# Editing a minibinder against an XRE family regulator

The target was an XRE family transcriptional regulator from Synechococcus elongatus.

Target sequence: MSKLFAATAAERASRLATLLQEFRFQVHKPLFESAGLAAPPLSKRQLSQLLGVSPTLIVKYENAEIDPLDIRWGLMNRIAEVLGLSLDELNGVFSGQQDSSALLERSQKKSNRRSS

Starting binder: MSKVFERLKRRMERDFARVKTLEEFLEAARKYKKKFEADPESTPEDFRAFLEFLGEELDELQDRLQ

The two are predicted to dock like this:
């Protein structure tokens, strides 16, 4: 049995909430930390625009109201794309096997290289 | 509970509405960061609310700079 299903709905929802909050708080770090400031988060409005959802849904995600297993496949793929994570990495976070903070820091370093 | 944040919120809204550049934004952010750090009643919750506020204001500044 997958460790993803061994976690409760509440545990998975809490980990999604933490993942999204951590993502929002990392986006501006390169700019603001070089200026000696704590970085403001990406706004919930901007995250909702990136995901193509309402700001109300972002609030629900960050309040741990939604089990990620109930998120439709299309939206889960969009979340993975925006966060720069694979679906396997997302499942690792929801199962508690992966640390969301470490994964996001690694993903952010890839984004900052500006390869495209 | 975000008691210090709520006390400062309207003043911050006024000050950040007048910001026209990223440099002015950073200056205003530093000003209020010091106020939260100096207030003995300030909690981690107040500072987190402040950071969320800054995120909303940076979003609005970017819209204005369009």
């Amino acid at each position: 049995m997958s460790k993803l299903f061994a976690a409760t709905a509440a545990e998975r929802a809490s980990r999604l909430a933490t993942l999204l909050q951590e993502f929002r708080f990392q986006v501006h770090k390169p700019l603001f930390e070089s200026a000696g400031l704590a970085a403001p988060p990406l706004s919930k409005r901007q995250l909702s625009q990136l995901l193509g959802v309402s700001p109300t849904l972002i609030v629900k995600y960050e309040n741990a109201e939604i089990d990620p297993l109930d998120i439709r496949w299309g939206l889960m793929n969009r979340i993975a794309e925006v966060l720069g994570l694979s679906l396997d990495e997302l499942n690792g976070v929801f199962s508690g096997q992966q640390d969301s903070s470490a994964l996001l820091e690694r993903s952010q370093k890839k984004s900052n290289r500006r390869s495209s | 509970m975000s008691k210090v944040f709520e006390r400062l919120k309207r003043r911050m809204e006024r000050d950040f509405a007048r910001v026209k550049t990223l440099e002015e934004f950073l200056e205003a952010a530093r000003k209020y960061k010091k106020k939260f750090e100096a207030d003995p009643e300030s909690t981690p919750e107040d500072f987190r609310a402040f950071l969320e506020f800054l995120g909303e204001e940076l979003d609005e500044l970017q819209d204005r700079l369009q």

All structures and binding outcomes here were computed rather than measured.

## Threonine in place of Leu58

The binder's Leu58, in helix 3, rested against target His28 and Phe32. With threonine there, contact with the target was predicted to weaken. The design had no reliable pose, but threonine was probably too small and polar to cover those rings.

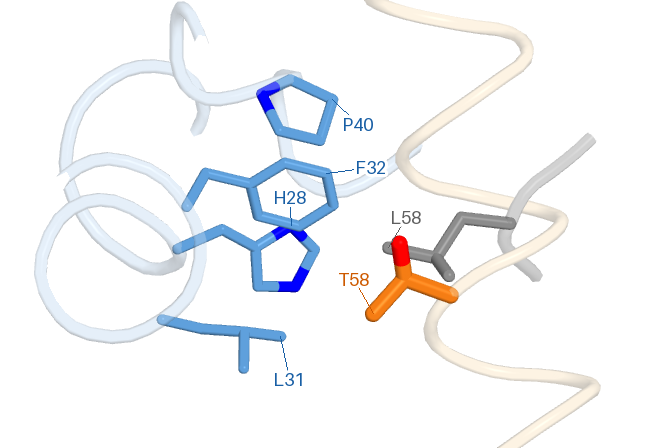
Threonine (orange) in place of Leu58 (gray), with target His28, Leu31, Phe32 and Pro40 (blue). Here and below, any dashes link polar atoms that lie close in one sampled model; only those that persist from model to model count as bonds in the text.

## Glutamine in place of Lys33

Lys33, in binder helix 2, only grazed target Leu37. With glutamine, the modelled hold tightened greatly. Gln33 packed against Leu37 and hydrogen-bonded to the backbone of target Ala38, apparently outweighing a lost hydrogen bond between binder Arg48 and target Gln21. This design became the parent, the basis for further edits.

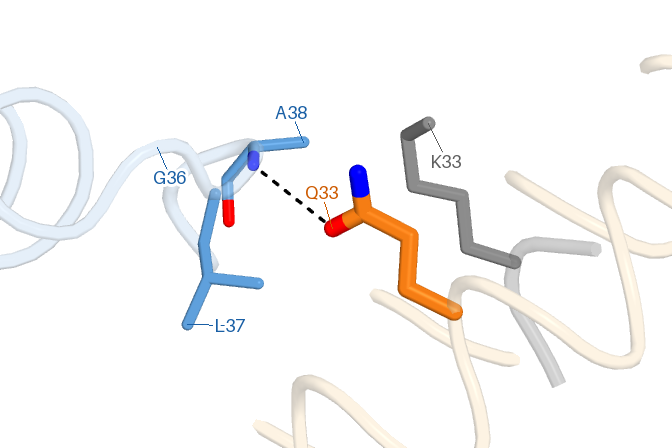
Glutamine in place of Lys33, with target Gly36, Leu37 and Ala38.

## Lysine in place of Ala29

Binder Ala29 lay at the edge of target Leu37. Relative to the parent, the lysine design was predicted to bind far worse. It could not be placed with confidence; perhaps a long, charged side chain did not fit beside this nonpolar loop.

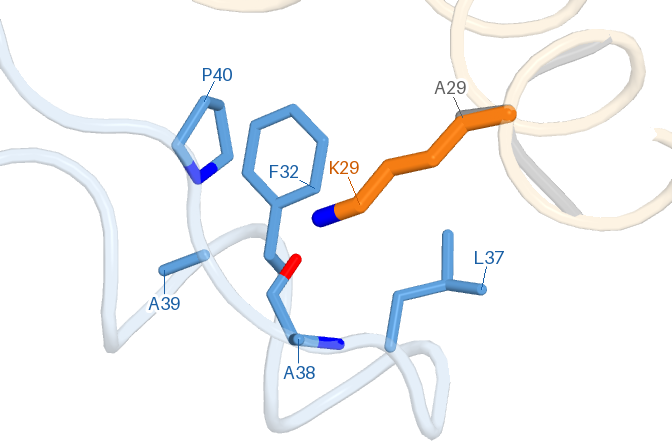
Lysine in place of Ala29, laid onto the parent's pose, with target Phe32 and Leu37 through Pro40.

## Isoleucine in place of Leu54

The binder's Leu54 leaned on target Pro40. Isoleucine there made a weaker predicted binder, although it reached both Pro40 and Phe32. Binder Asp59 gained a hydrogen bond to target Gln46 and lost packing against Ser43. These contacts did not explain the decline.

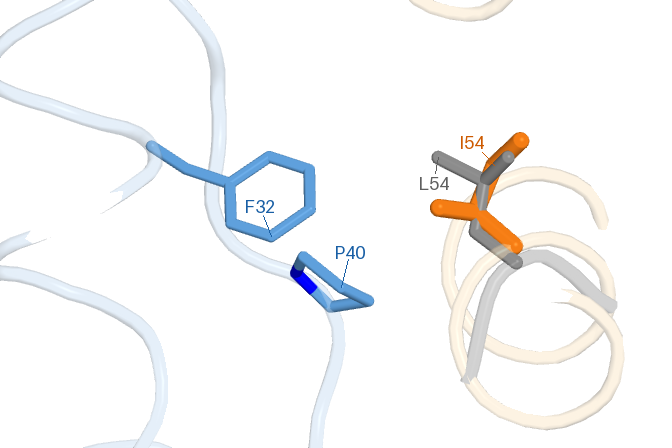
Isoleucine in place of Leu54, with target Phe32 and Pro40.

## Methionine in place of Gly55

Binder Gly55 skimmed target Pro40, Pro41 and Ser43. When methionine replaced it, binding was expected to stay about the same. Met55 packed against Pro41 and Ser43, a gain possibly offset as binder Asp59 lost its packing on Ser43 and binder Gln62 its hydrogen bond to target Gln46. Glycine was kept.

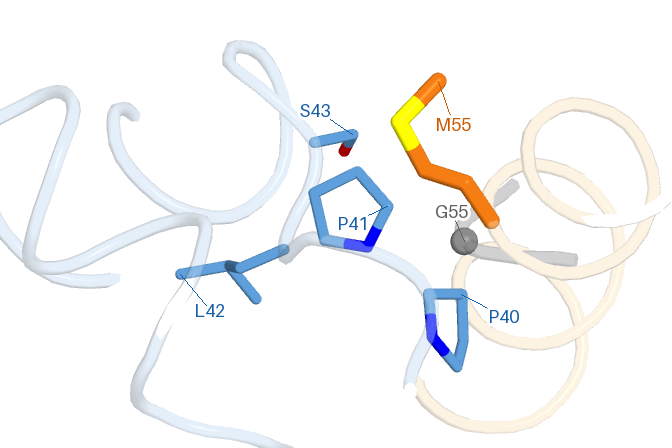
Methionine in place of Gly55, with target Pro40, Pro41, Leu42 and Ser43.

## Tyrosine in place of Leu51

The parent's Leu51 sat against target Ala38. With tyrosine, the predicted hold loosened sharply. No dependable pose emerged, suggesting that the rigid, hydroxyl-tipped ring was too bulky or polar for this spot.

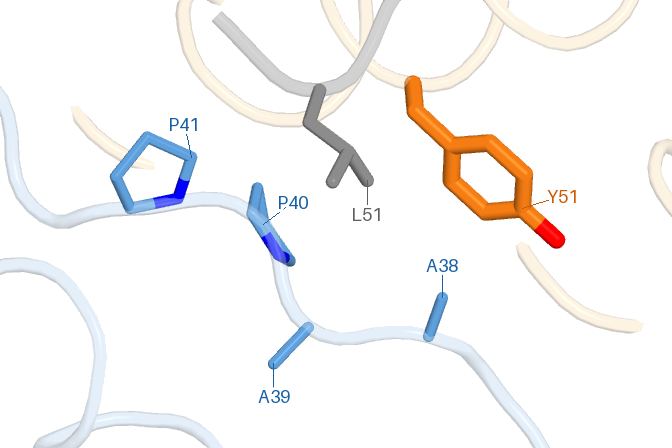
Tyrosine in place of Leu51, with target Ala38, Ala39, Pro40 and Pro41.

## Asparagine in place of Asp59

Binder Asp59 formed a salt bridge with target Arg45, hydrogen-bonded to Ser43 and packed against Ser43 and Gln46. The asparagine design was computed to bind far worse than the parent. Asn59 merely brushed Gln46, which lost its hydrogen bond to binder Gln62 and gained one to the backbone of binder Gly55. Binder Leu51 picked up target Pro40. This wider rearrangement may have mattered more than the missing charge.

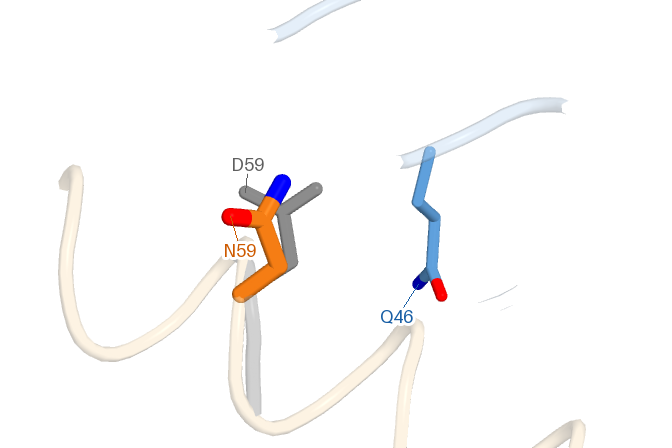
Asparagine in place of Asp59, with target Gln46 and the parent laid onto the new pose.

## Phenylalanine in place of Glu56

The binder's Glu56 scarcely reached target Ser43. Phenylalanine there gave a weaker predicted binder. The ring found no lasting partner, although binder Glu60 gained a salt bridge with target Arg45. A nonpolar group may have been ill suited to this polar edge.

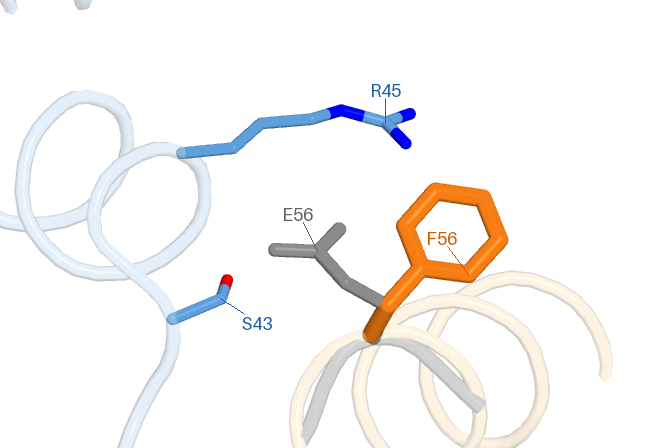
Phenylalanine in place of Glu56, with target Ser43 and Arg45.

## Phenylalanine in place of Leu58

Binder Leu58 still lay against target His28 and Phe32. When phenylalanine took its place, contact was predicted to strengthen. Phe58 kept both partners and added target Leu31, probably because its broader ring covered more of this helix face. The design, carrying Gln33 and Phe58, became the parent.

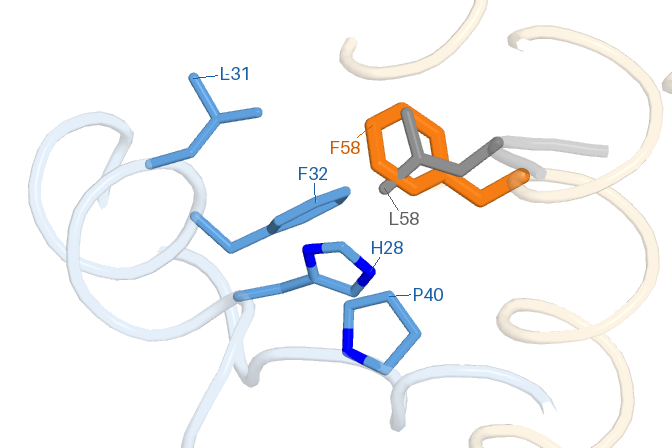
Phenylalanine in place of Leu58, with target His28, Leu31, Phe32 and Pro40.

## Lysine in place of Leu51

In this parent, Leu51 touched target Phe25 and Ala38. With lysine, the modelled hold loosened greatly. Lys51 retained only the Phe25 contact, and drawing its charge out of water into nonpolar surroundings was likely costly.

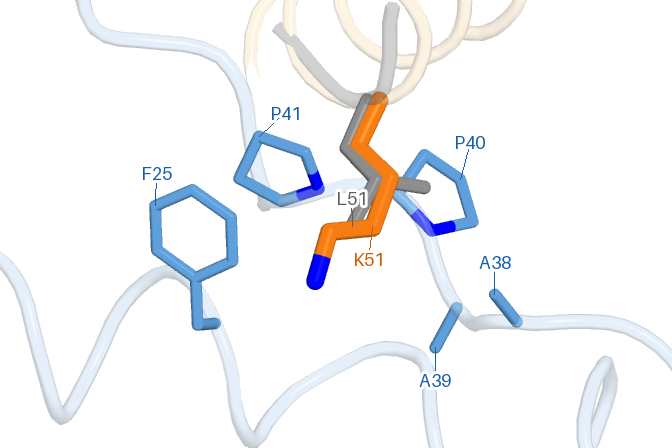
Lysine in place of Leu51, with target Phe25 and Ala38 through Pro41.

## Leucine in place of Ala28

Ala28, in binder helix 2, had no consistent contact with the target. The leucine design was predicted to bind about as well as the parent. Leu28 found no partner either, which probably explained the indifference, and alanine stayed.

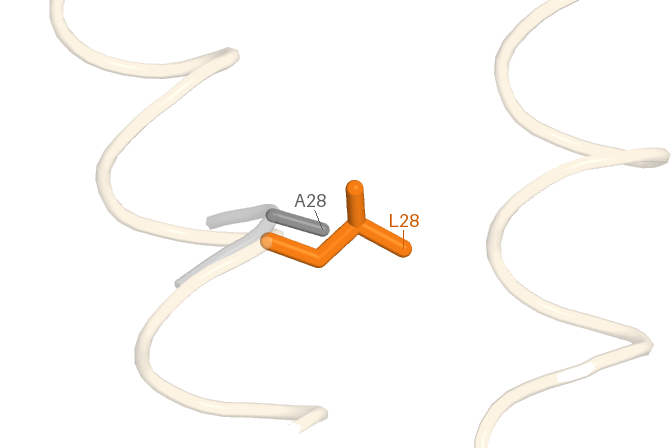
Leucine in place of Ala28, with no target residue near enough to draw.

## Methionine in place of Leu51

Methionine replaced the binder's Leu51, which spanned target Phe25 and Ala38. The design was modelled as a roughly equal binder. Met51 held both contacts, though binder Glu52 slipped off target Phe25. A flexible, nonpolar chain seemed an adequate substitute, but leucine was retained.

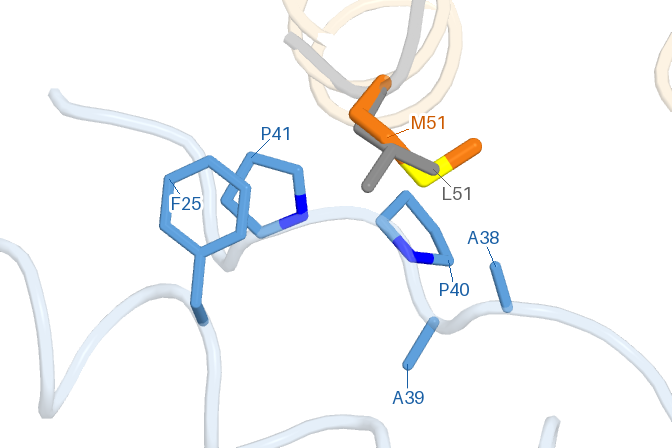
Methionine in place of Leu51, with target Phe25 and Ala38 through Pro41.

## Glutamine in place of Leu51

Binder Leu51, packed against target Phe25 and Ala38, next gave way to glutamine. Contact with the target was expected to weaken. Gln51 kept Phe25 and hydrogen-bonded to the backbone of target Ala39, but lost Ala38. The new bond apparently did not repay the loss of nonpolar packing.

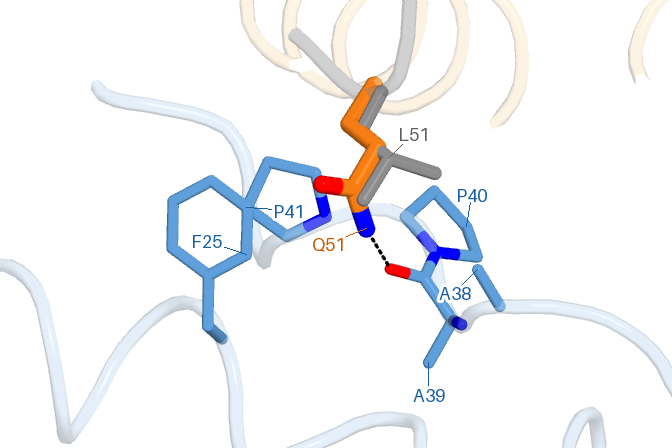
Glutamine in place of Leu51, with target Phe25 and Ala38 through Pro41.

## Lysine in place of Arg30

Arg30, in binder helix 2, hydrogen-bonded to the backbone of target Ala35 and lay along Leu37. With lysine, the predicted hold was essentially unchanged. Lys30 preserved only the packing, suggesting that the hydrogen bond contributed little. The edit was not carried forward.

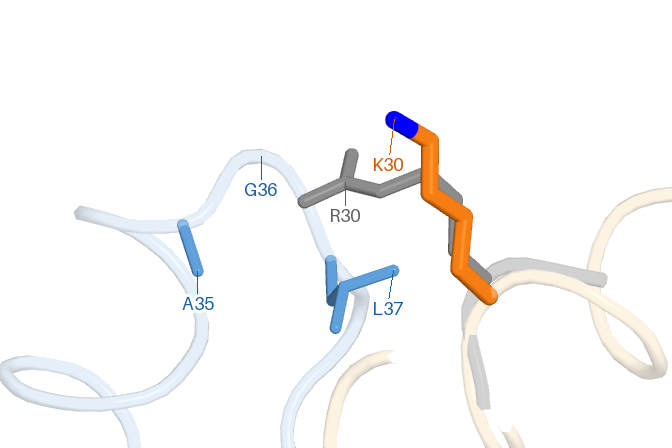
Lysine in place of Arg30, with target Ala35, Gly36 and Leu37.

## Proline in place of Glu52

Binder Glu52 made a salt bridge with target Arg24 and rested on target Phe25. Relative to the parent, the proline design was predicted to bind far worse. Pro52 only grazed target Pro41. Binder Arg48 and Leu51 left target Phe25, and binder Asp59 stopped packing against target Ser43, while binder Ala29 gained target Leu37. Besides removing the salt bridge, proline probably distorted helix 3.

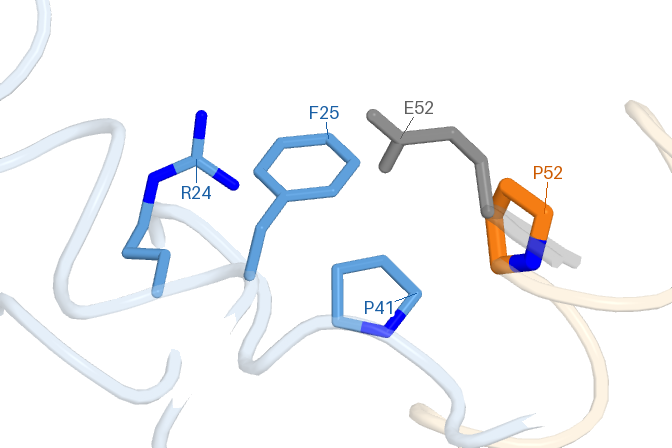
Proline in place of Glu52, with target Arg24, Phe25 and Pro41.

## Glycine in place of Asp59

The parent's Asp59 engaged target Ser43, Arg45 and Gln46. Glycine there gave an about equally effective predicted binder. Gly59 hardly touched Arg45 and Gln46, and binder Glu52 lost its packing on target Phe25. Aspartate was kept, but its contacts looked dispensable, so their loss alone could not explain the asparagine result.

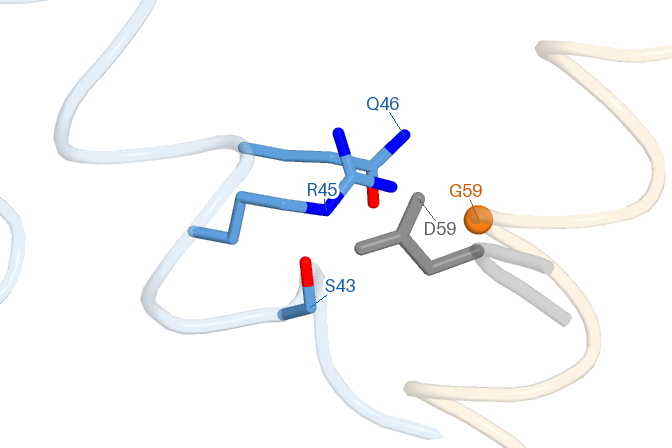
Glycine in place of Asp59, with target Ser43, Arg45 and Gln46.

## Lysine in place of Glu52

Lysine reversed the charge of binder Glu52, the partner of target Arg24 and Phe25. Contact was predicted to weaken greatly. Lys52 had no stable partner, binder Arg48 and Leu51 again left target Phe25, and binder Asp59 lost its hydrogen bond to target Ser43, though binder Ala29 gained target Leu37. As with proline, losing the salt bridge likely mattered, here perhaps compounded by repulsion from Arg24.

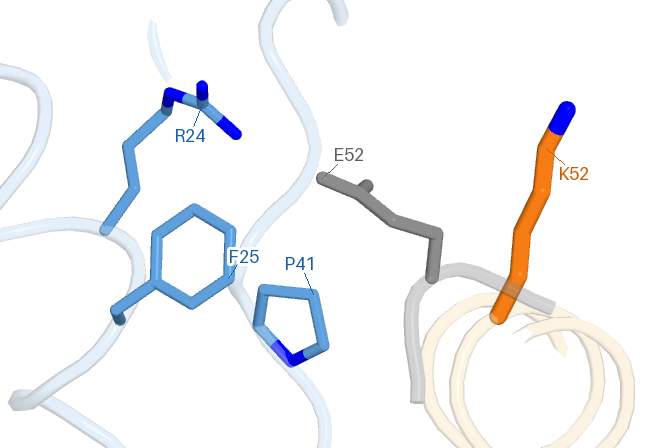
Lysine in place of Glu52, with target Arg24, Phe25 and Pro41.

## Tyrosine in place of Gln62

The binder's Gln62 hydrogen-bonded to target Gln46. With tyrosine, the computed hold loosened sharply. Tyr62 made no sustained contact, binder Leu51 and Glu52 left target Phe25, and binder Asp59 traded its salt bridge with target Arg45 for a hydrogen bond to the Ser43 backbone. The bulky ring may have displaced helix 3.

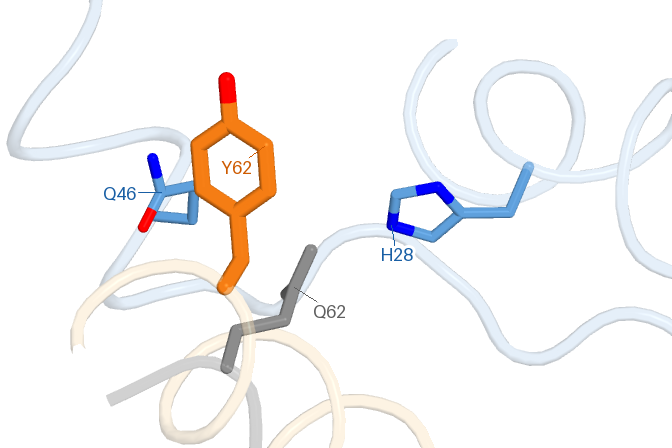
Tyrosine in place of Gln62, with target His28 and Gln46.

## Aspartate in place of Phe58

Binder Phe58 covered target His28, Leu31 and Phe32. The aspartate design was predicted to bind far worse than the parent. Asp58 exchanged that packing for a salt bridge with target Lys29. Binder Arg48 gained another with target Glu22, while binder Gln62 lost its bond to target Gln46. The new charge pairs apparently could not replace a large nonpolar contact.

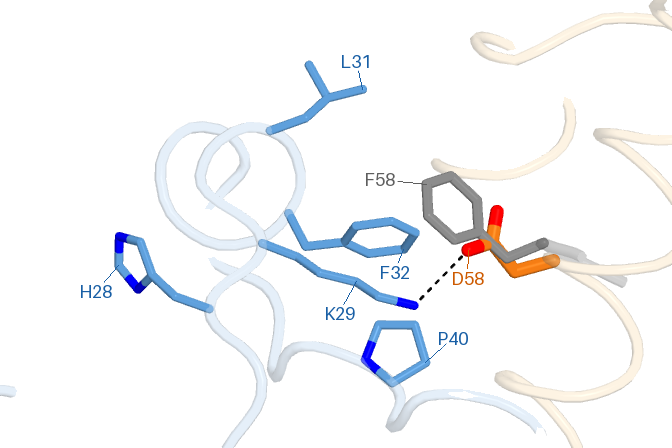
Aspartate in place of Phe58, with target His28, Lys29, Leu31, Phe32 and Pro40.

## Glutamine in place of Lys33 with phenylalanine in place of Leu58

The best design overall carried these two edits. It was predicted to bind far better than the starting binder, through a confidently modelled interface.

Final sequence: MSKVFERLKRRMERDFARVKTLEEFLEAARKYQKKFEADPESTPEDFRAFLEFLGEEFDELQDRLQ

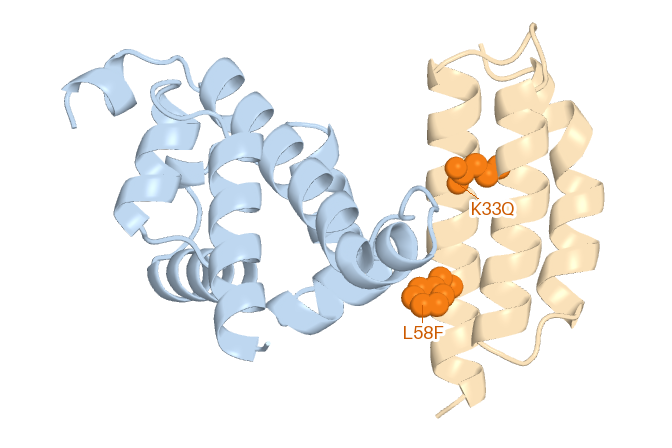
The final complex, with the target pale blue, the binder pale orange, and binder Gln33 and Phe58 as orange spheres.

## What the predictions favored

The predictions favored a nonpolar core on binder helix 3. Position 58 did best with a large aromatic side chain against target His28, Leu31 and Phe32. Position 51 suited leucine or methionine against target Phe25 and Ala38, and position 54 preferred leucine to isoleucine beside target Pro40.

On helix 2, they favored glutamine at 33, which both packed against the target's loop and bonded to its backbone, and accepted arginine or lysine at 30. Binder Leu22, Phe25 and Leu26 added nonpolar contacts but were never edited.

Among the binder's polar residues, the predictions favored keeping Glu52 opposite target Arg24 and Gln62 opposite target Gln46. Binder Asp59 and Asp63 both paired with target Arg45; the former tolerated glycine but not asparagine, and the latter went untested.

The edits to avoid in the binder were small polar or acidic residues at 58, tyrosine, lysine or glutamine at 51, lysine at 29, proline or lysine at 52, and the aromatic rings tried at 56 and 62. New hydrogen bonds and salt bridges did not improve predicted binding when they came at the expense of the nonpolar core.